# A nanobody against a Saccharothrix anti-sigma factor antagonist

The target was an anti-sigma factor antagonist from Saccharothrix, possibly a single domain of it. The site lay mainly on two helical stretches and their adjoining loops, where nonpolar side chains sat among charged ones. All structures and binding effects here were predicted, and nothing was measured.

Target sequence: MVDPVAGVTATITLHRSVSVVVVRGEVDAATVPVVHTALSAELDRHPRRLVVDLTGVEFIDPTGLRLLADTTQRGERSGTAVAVSASHLAVLRPMRLTGLDQAMTVRGSVDEAVTELLARRSG

Starting nanobody: EVQLVESGGGLVQAGGSLRLSCAASGSTISNNIMGWYRQAPGKQRVVVASILDGDITFYSNSVKGRFTISRDNAKNTVYLQMNSLKPEDTAVYYCWLMETVTGQYWGQGTQVTVSS

Predicted complex (target, then binder):
């Protein structure tokens, strides 16, 4: 059993047969290891599609932003199409400030992110 | 205090190249997200490129393939190599550093003018 680290949980589930890592709480240097472990475990299964669900995240710092960027790049290298779901400005604004929202697929809900990934064809 | 000093701007013909530099003091660039924004006359300041630790980079669609962000950690300096410049790239370019999501710092800006 993984003890909750200061305000974050990360669980793996399925939505319309797409892998979803559901993150809740705050993502920062103290909590990133929990999120990183879940994301790495799922990426190592080589799914075709992955949604990182941040709709339950109310804070992300630069360490968390690096984790998202790394996850997307790992997906690109391994053939996993990655999307982020996020709705809080505390997540969306830092992504806009860094330009990560232009480098990643970002949608307001898990269902929207899944719909986008299912509609895409990558060659 | 964190200070960012840009250099390398100027007037260049379309198709030309410029290299912008941003020397940082008061904070170590290797531990932070850094980037370049630009502001064209009458427009909002927008991100052009960013670089994270581990040299993970992102570019706006308007500059992807033409601009390259890089850094030299020993000199505490970030660079923007701008190739195949277009008149639409004319703007004041700002170096930017994020220590925390609310702790951002800006340089004074350097003018880039691309003539046709």

Numbering ran sequentially along each chain, without an antibody scheme. Below, mutated residues always belong to the nanobody, and the residues they touch belong to the target.

Initially, the nanobody's CDR1 met the target's Pro62, Leu65 and Thr98, while CDR2 spanned Arg66 to Gln73 and reached Thr98, Leu100 and Ala103. CDR3 covered Leu97 and its neighbours. Each mutant was built on the running best and compared with it.

## The rim and centre of the interface

The first mutant had tyrosine in place of Ile56 in CDR2 and glutamate in place of Gln104 in CDR3. Ile56 had packed against Ala69, Asp70 and Gln73, while Gln104 only grazed Arg93 and Leu97. The modelled interaction got stronger, and this became the running best. Tyr56 exchanged Asp70 for Leu100, and Glu104 formed a salt bridge with Arg93 while resting on Leu97. The charge pairing plausibly helped, though neither mutation was tested alone.

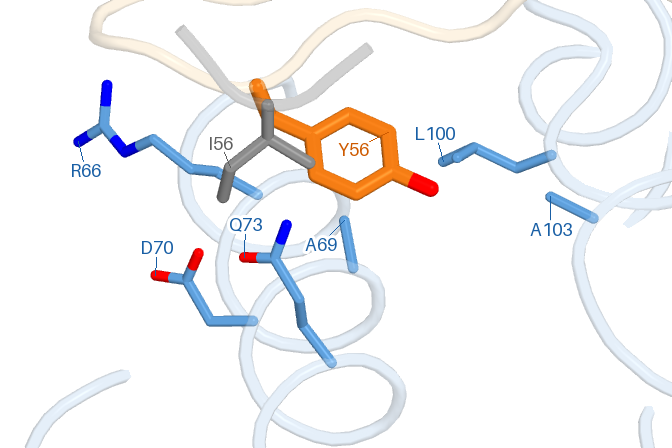
Tyrosine in place of Ile56 near the target's Ala69, Gln73 and Leu100, with the old side chain gray, the new one orange and target residues blue. Throughout, dashed lines are the polar contacts of just the one model drawn; the text goes by what most predictions agree on, which may be fewer bonds.

Next came proline in place of Ile33 and arginine in place of Ser50. Ile33, in CDR1, had touched Pro62, Leu65 and Thr98; Ser50, in CDR2, had packed on Thr98 and hydrogen-bonded to its backbone. The modelled interaction became far weaker, with no reliable pose. Proline may have distorted the strand, or arginine may have been too large for serine's space.

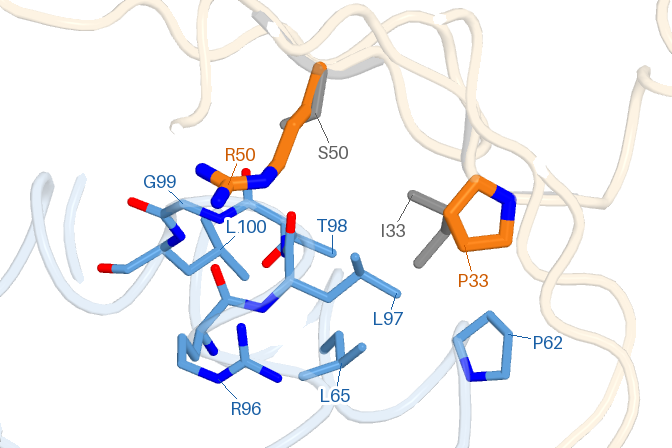
Pro33 and Arg50 overlaid on the earlier pose, near the target's Pro62, Leu65 and Thr98.

One mutant combined glycine in place of Asp53, leucine in place of Phe58 and lysine in place of Glu104. Asp53 and Glu104 had formed salt bridges with Arg66 and Arg93, respectively, and Phe58 had lain against Gly99, Gln102 and Ala103. The modelled interaction weakened. Leu58 touched Gly99 and Leu100, but both salt bridges were gone, a likely cost beside positively charged arginines.

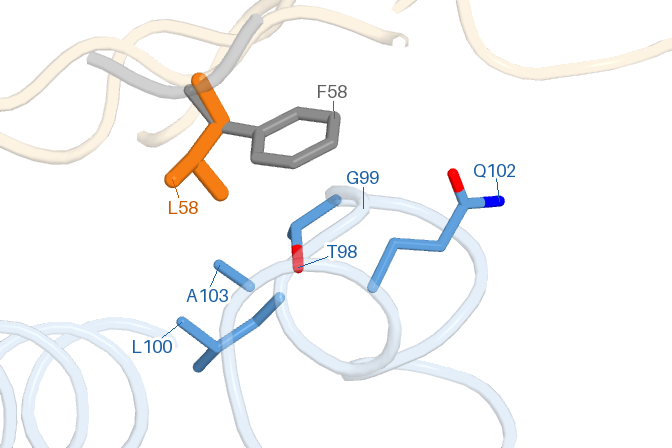
Leucine in place of Phe58 beside the target's Gly99, Leu100 and Ala103.

Asparagine in place of Ile33, over Pro62 and Leu65, was paired with methionine in place of Glu104, the partner of Arg93. A much weaker modelled interaction followed, and the nanobody could not be placed confidently. Asparagine probably suited the nonpolar patch poorly, and methionine could not form a salt bridge.

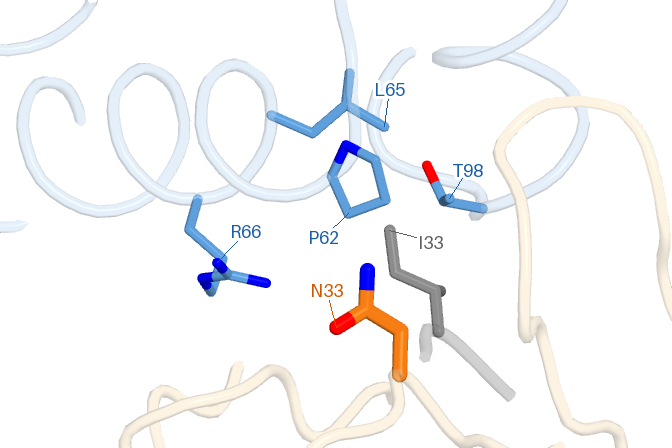
Asparagine in place of Ile33 near the target's Pro62, Leu65 and Thr98.

Arginine in place of Ser50, at Thr98, returned with leucine in place of Phe58, at Gly99, Gln102 and Ala103. The modelled interaction was far weaker and the pose uncertain. Leu58 had already appeared in a mutant that kept its pose, so crowding by arginine seemed the likelier cause.

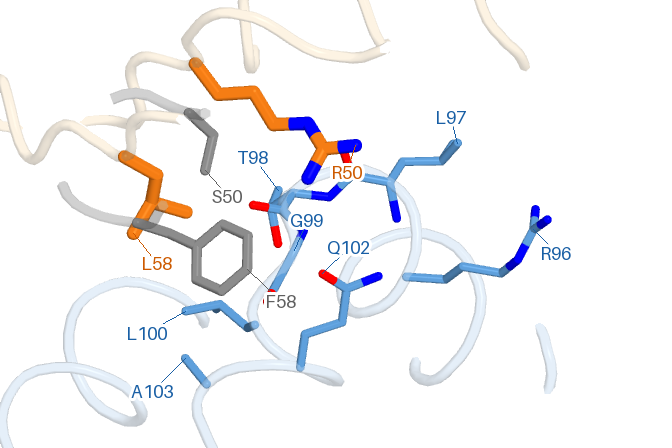
Arg50 and Leu58 beside the target's Thr98, Gly99 and Leu100.

## CDR2 along the Arg66 helix

Arginine in place of Tyr56 was tried alone, replacing a ring that touched Ala69, Gln73 and Leu100. The modelled interaction got weaker. Arg56 gained a salt bridge with Asp70 and a hydrogen bond to Gln73, but left Ala69 and Leu100. Polar bonds, which compete with water, apparently did not repay the lost nonpolar packing.

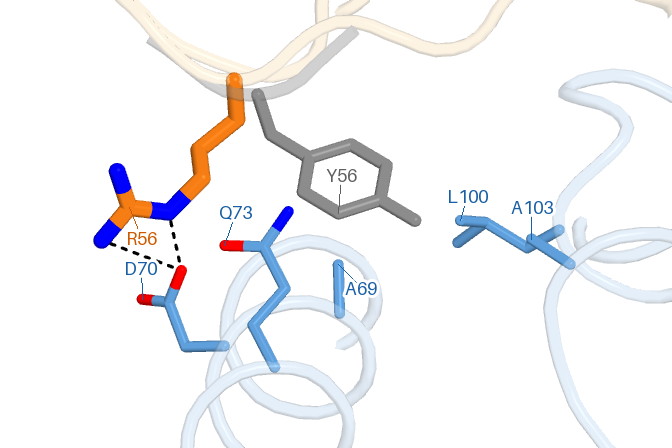
Arginine in place of Tyr56 near the target's Ala69, Asp70 and Gln73.

Another mutant carried glutamate in place of Tyr56 and tyrosine in place of Phe58, whose rings had covered Ala69, Gln73 and Leu100, and Gly99, Gln102 and Ala103, respectively. The modelled interaction weakened sharply, leaving no dependable pose. Repulsion between glutamate and the target's Asp70 was one possibility, though the added hydroxyl could also have mattered.

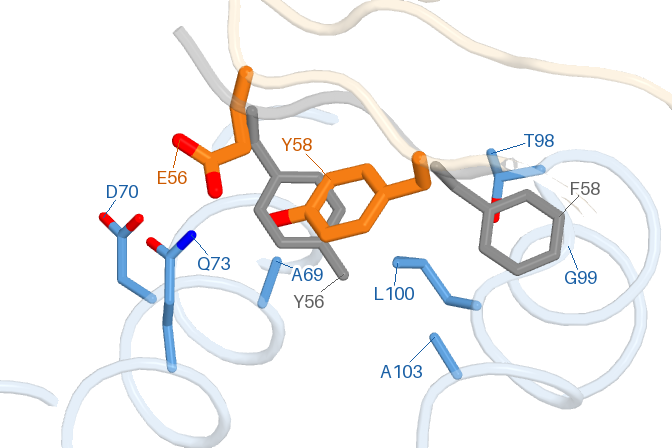
Glu56 and Tyr58 overlaid on the earlier pose, near the target's Asp70, Gln73 and Leu100.

Asparagine in place of Ser50, tyrosine in place of Leu52 and leucine in place of Phe58 went in together. The old residues had touched Thr98, the Leu65 and Arg66 pair, and the Gly99 region, respectively. The modelled interaction was much weaker, and no clear binding geometry emerged. Extra polar bulk at either 50 or 52 might have been responsible.

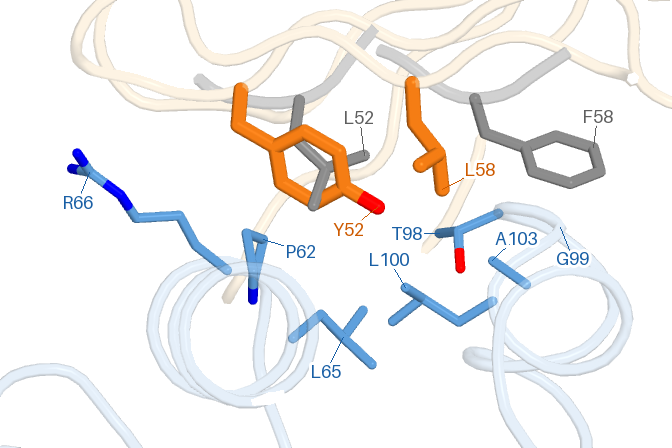
Tyr52 and Leu58 near the target's Leu65, Arg66 and Leu100.

Lysine in place of both Leu52 and Tyr56 changed the residues lying on Leu65 and Arg66 and on Ala69, Gln73 and Leu100. This made the modelled interaction far weaker, with no trustworthy pose. Positive charges probably fitted badly over nonpolar surface so close to Arg66.

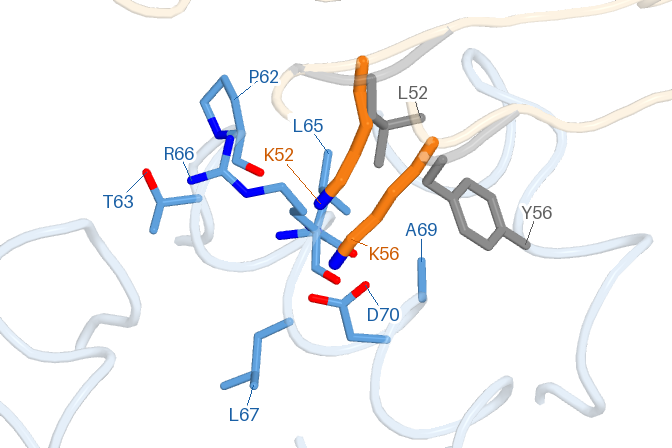
Lys52 and Lys56 overlaid on the earlier pose, near the target's Leu65, Arg66 and Ala69.

Glycine in place of Ser50 removed only the small side chain at Thr98. The modelled interaction got far weaker, and the pose became unreliable. Since glycine could not crowd anything, serine probably contributed something itself, most likely its hydrogen bond to the target backbone.

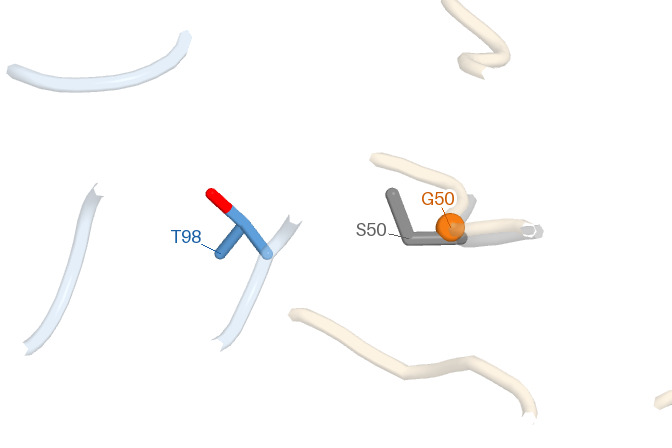
Glycine in place of Ser50 beside the target's Thr98.

Glutamate in place of Asp53, tyrosine in place of Gly54 and methionine in place of Phe58 followed. Asp53 had held Arg66 by a salt bridge and a backbone hydrogen bond, Gly54 had brushed it, and Phe58 had covered Gly99, Gln102 and Ala103. The modelled interaction weakened greatly, without a settled pose. The CDR2 turn may have been disturbed, but no contacts were available to show the cause.

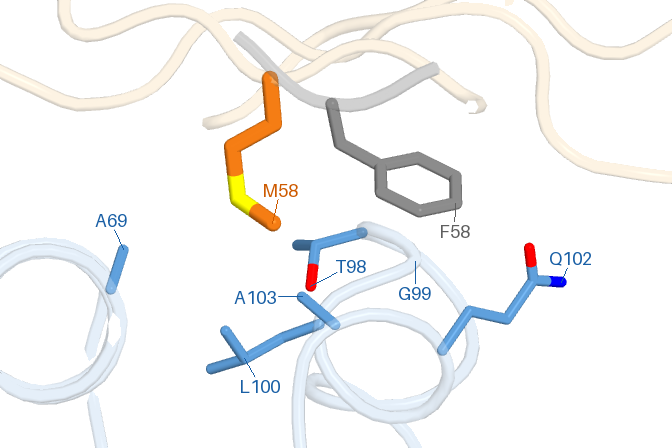
Methionine in place of Phe58 near the target's Gly99, Leu100 and Ala103.

## Around Arg93 and Thr98

Serine in place of Gly54, which skimmed Arg66, accompanied aspartate in place of Glu104, which met Arg93 and Leu97. The modelled interaction stayed about the same, and the running best was retained. Ser54 made no lasting contact, while Asp104 kept the salt bridge and packing, suggesting that charge mattered more than length there.

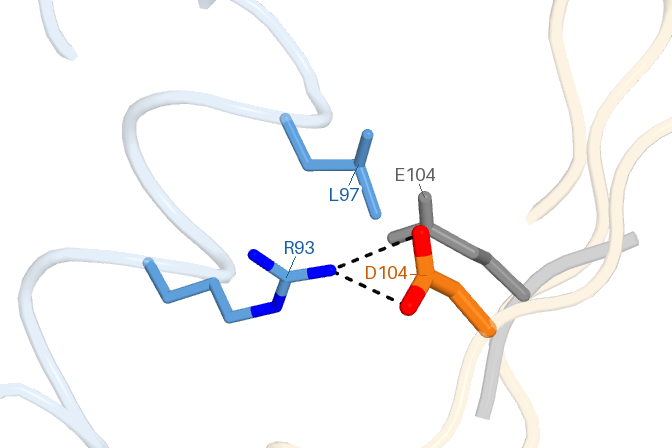
Aspartate in place of Glu104 beside the target's Arg93 and Leu97.

Glutamine in place of Ile33 and lysine in place of Ser50 altered two residues that both touched Thr98. The result was a far weaker modelled interaction with an unresolved pose. Long polar side chains were probably hard to bury there, although their effects could not be separated.

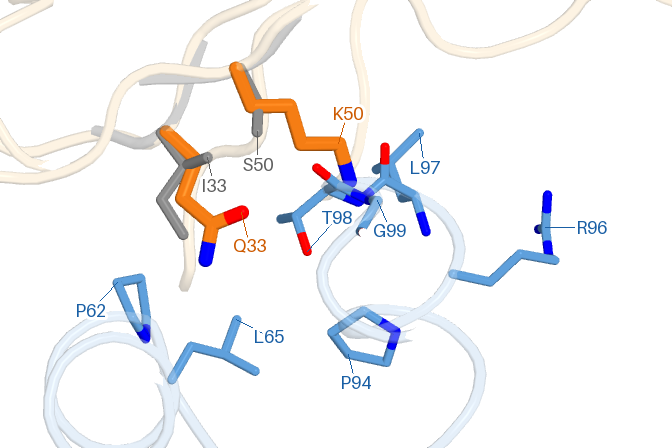
Gln33 and Lys50 overlaid on the earlier pose, near the target's Pro62, Leu65 and Thr98.

Methionine in place of Tyr56 and asparagine in place of Phe58 removed the rings flanking the target's Leu100, one on Ala69 and Gln73, the other on Gly99, Gln102 and Ala103. The modelled interaction became much weaker. Met56 packed on Ala69, Asp70 and Gln73, and Asn58 hydrogen-bonded to the backbone of Thr98 and Gly99. Those bonds apparently could not offset the lost nonpolar cover.

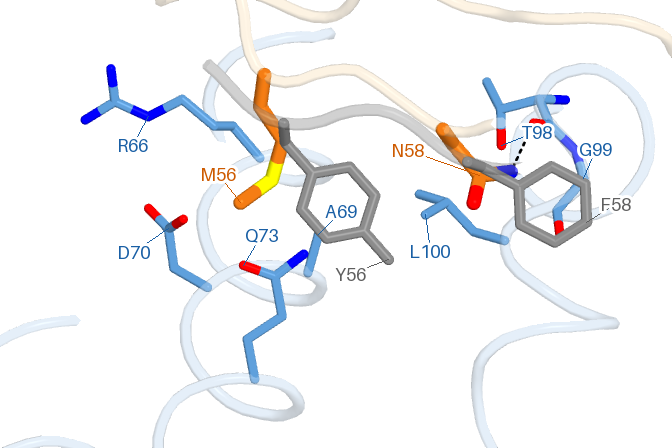
Met56 and Asn58 near the target's Ala69, Gln73, Thr98 and Gly99.

Serine in place of Phe58 was then tested alone at the Gly99, Gln102 and Ala103 patch. The modelled interaction was far weaker, with no convincing pose. This suggested that the patch needed a sizeable nonpolar partner.

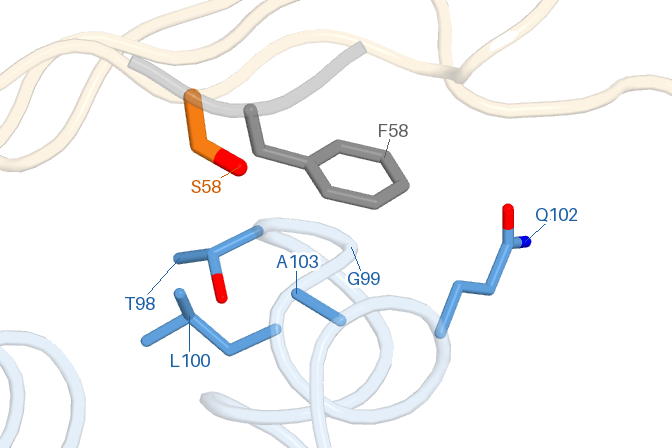
Serine in place of Phe58 near the target's Gly99, Gln102 and Ala103.

Phenylalanine in place of Leu52 enlarged the side chain on Leu65 and Arg66. The modelled interaction got stronger, making this the running best. Phe52 kept those contacts and reached Thr98 and Leu100, while the nanobody's Met98 gained Leu65. The ring probably filled spare room between the helices. Tyr52 had differed by just a hydroxyl, but its accompanying mutations prevented a fair comparison.

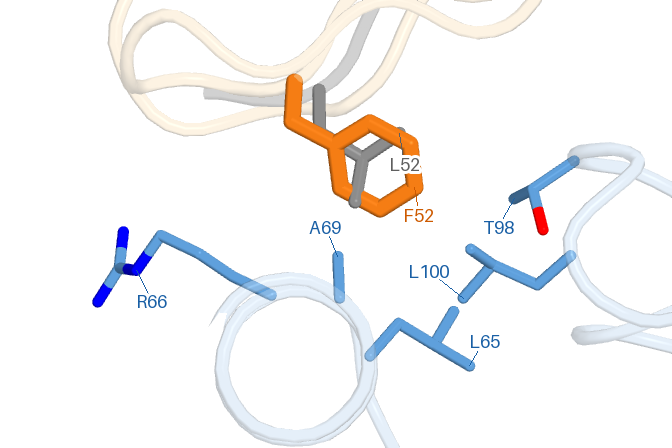
Phenylalanine in place of Leu52 among the target's Leu65, Arg66, Thr98 and Leu100.

Alanine in place of Ser50, at Thr98, came with proline in place of Phe58, at Gly99, Gln102 and Ala103. The modelled interaction weakened drastically, and the placement was uncertain. Losing either the hydroxyl or the ring could have sufficed, judging from the single mutants.

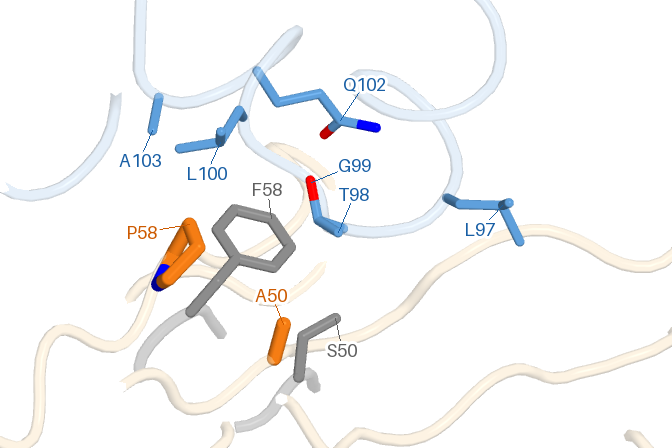
Ala50 and Pro58 near the target's Thr98, Gly99 and Ala103.

## The Ile60 loop and the CDR2 edge

A further mutant had lysine in place of Asn32, leucine in place of Tyr56 and threonine in place of Val101. Tyr56 had touched Ala69, Gln73 and Leu100; the other two had no persistent contacts in the running best. The modelled interaction strengthened, and all three mutations were carried forward. Lys32 stayed clear of the target, while Leu56 lay along Arg66, Ala69, Asp70 and Gln73. Thr101, in CDR3, hydrogen-bonded to the Ile60 backbone and packed on Ile60, Asp61, Pro62, Leu65 and Pro94. This new anchor plausibly helped, though it was not isolated.

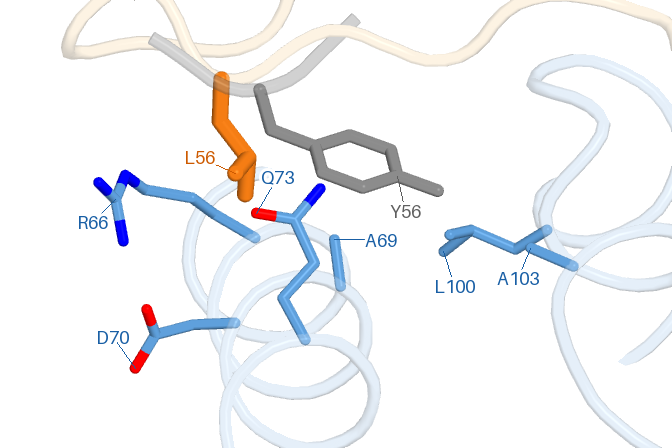
Leucine in place of Tyr56 along the target's Arg66, Ala69, Asp70 and Gln73.

Leucine in place of Phe58, on Gly99, Gln102 and Ala103, was combined with serine in place of Thr101, at the Ile60 loop. The modelled interaction got stronger, and this mutant became the running best. Leu58 packed on Leu100 and Ala103. Ser101 kept the Ile60 hydrogen bond but packed only on Pro94, and the nanobody's Ser50 lost its packing on Thr98. The contacts did not clearly explain the gain, but Leu58 was evidently acceptable in this setting.

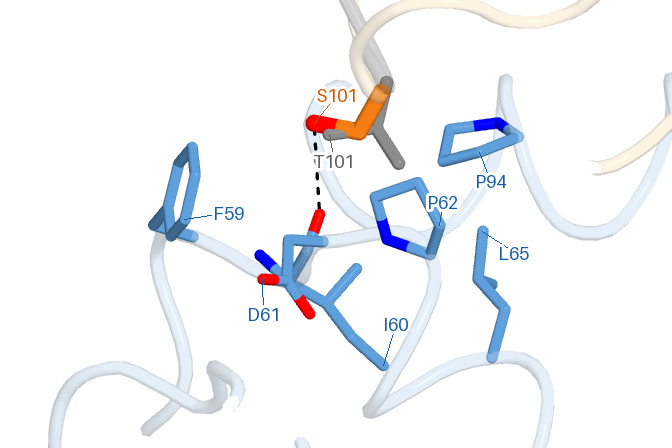
Serine in place of Thr101 near the target's Ile60, Pro62 and Pro94.

## What the target wants

That last mutant was the overall best, with a confident pose and a far stronger modelled interaction than the start. It carried Lys32, Phe52, Leu56, Leu58, Ser101 and Glu104.

Final nanobody: EVQLVESGGGLVQAGGSLRLSCAASGSTISNKIMGWYRQAPGKQRVVVASIFDGDLTLYSNSVKGRFTISRDNAKNTVYLQMNSLKPEDTAVYYCWLMETSTGEYWGQGTQVTVSS

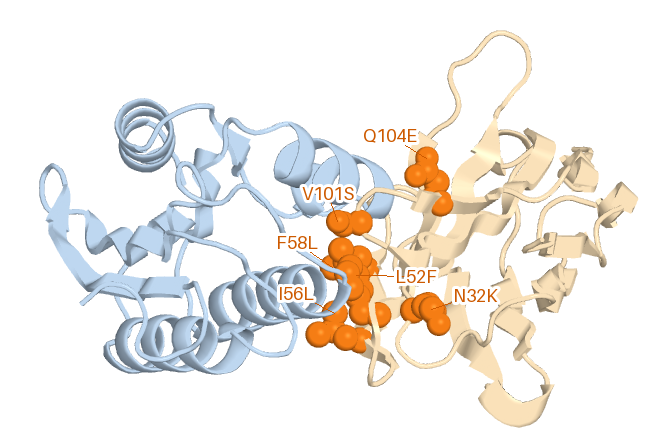
The final complex, with the target pale blue, the nanobody pale orange and side chains that differ from the start as orange spheres.

The predictions favored a nonpolar centre: nanobody Phe52 across the target's Leu65, Thr98 and Leu100, leucine at 56 along Ala69, and leucine or phenylalanine at 58 near Ala103. The nanobody's Ile33 covered the target's Pro62 and Leu65, though it was never changed alone. Its unmutated Tyr37, Trp96, Met98 and Trp106 surrounded the target's Leu97.

They also favored small hydroxyl side chains facing target backbone, namely Ser50 at Thr98 and serine or threonine at 101 beside Ile60. Acidic residues suited the arginines, with nanobody Asp53 near Arg66 and glutamate or aspartate at 104 opposite Arg93.

The predictions argued against replacing Ser50, putting a small polar residue at 58 or placing a charge at 56, even one that formed a salt bridge. Polar residues at 33, lysine at 52 and loss of the acidic residues also looked unfavorable, though only in combination with other mutations.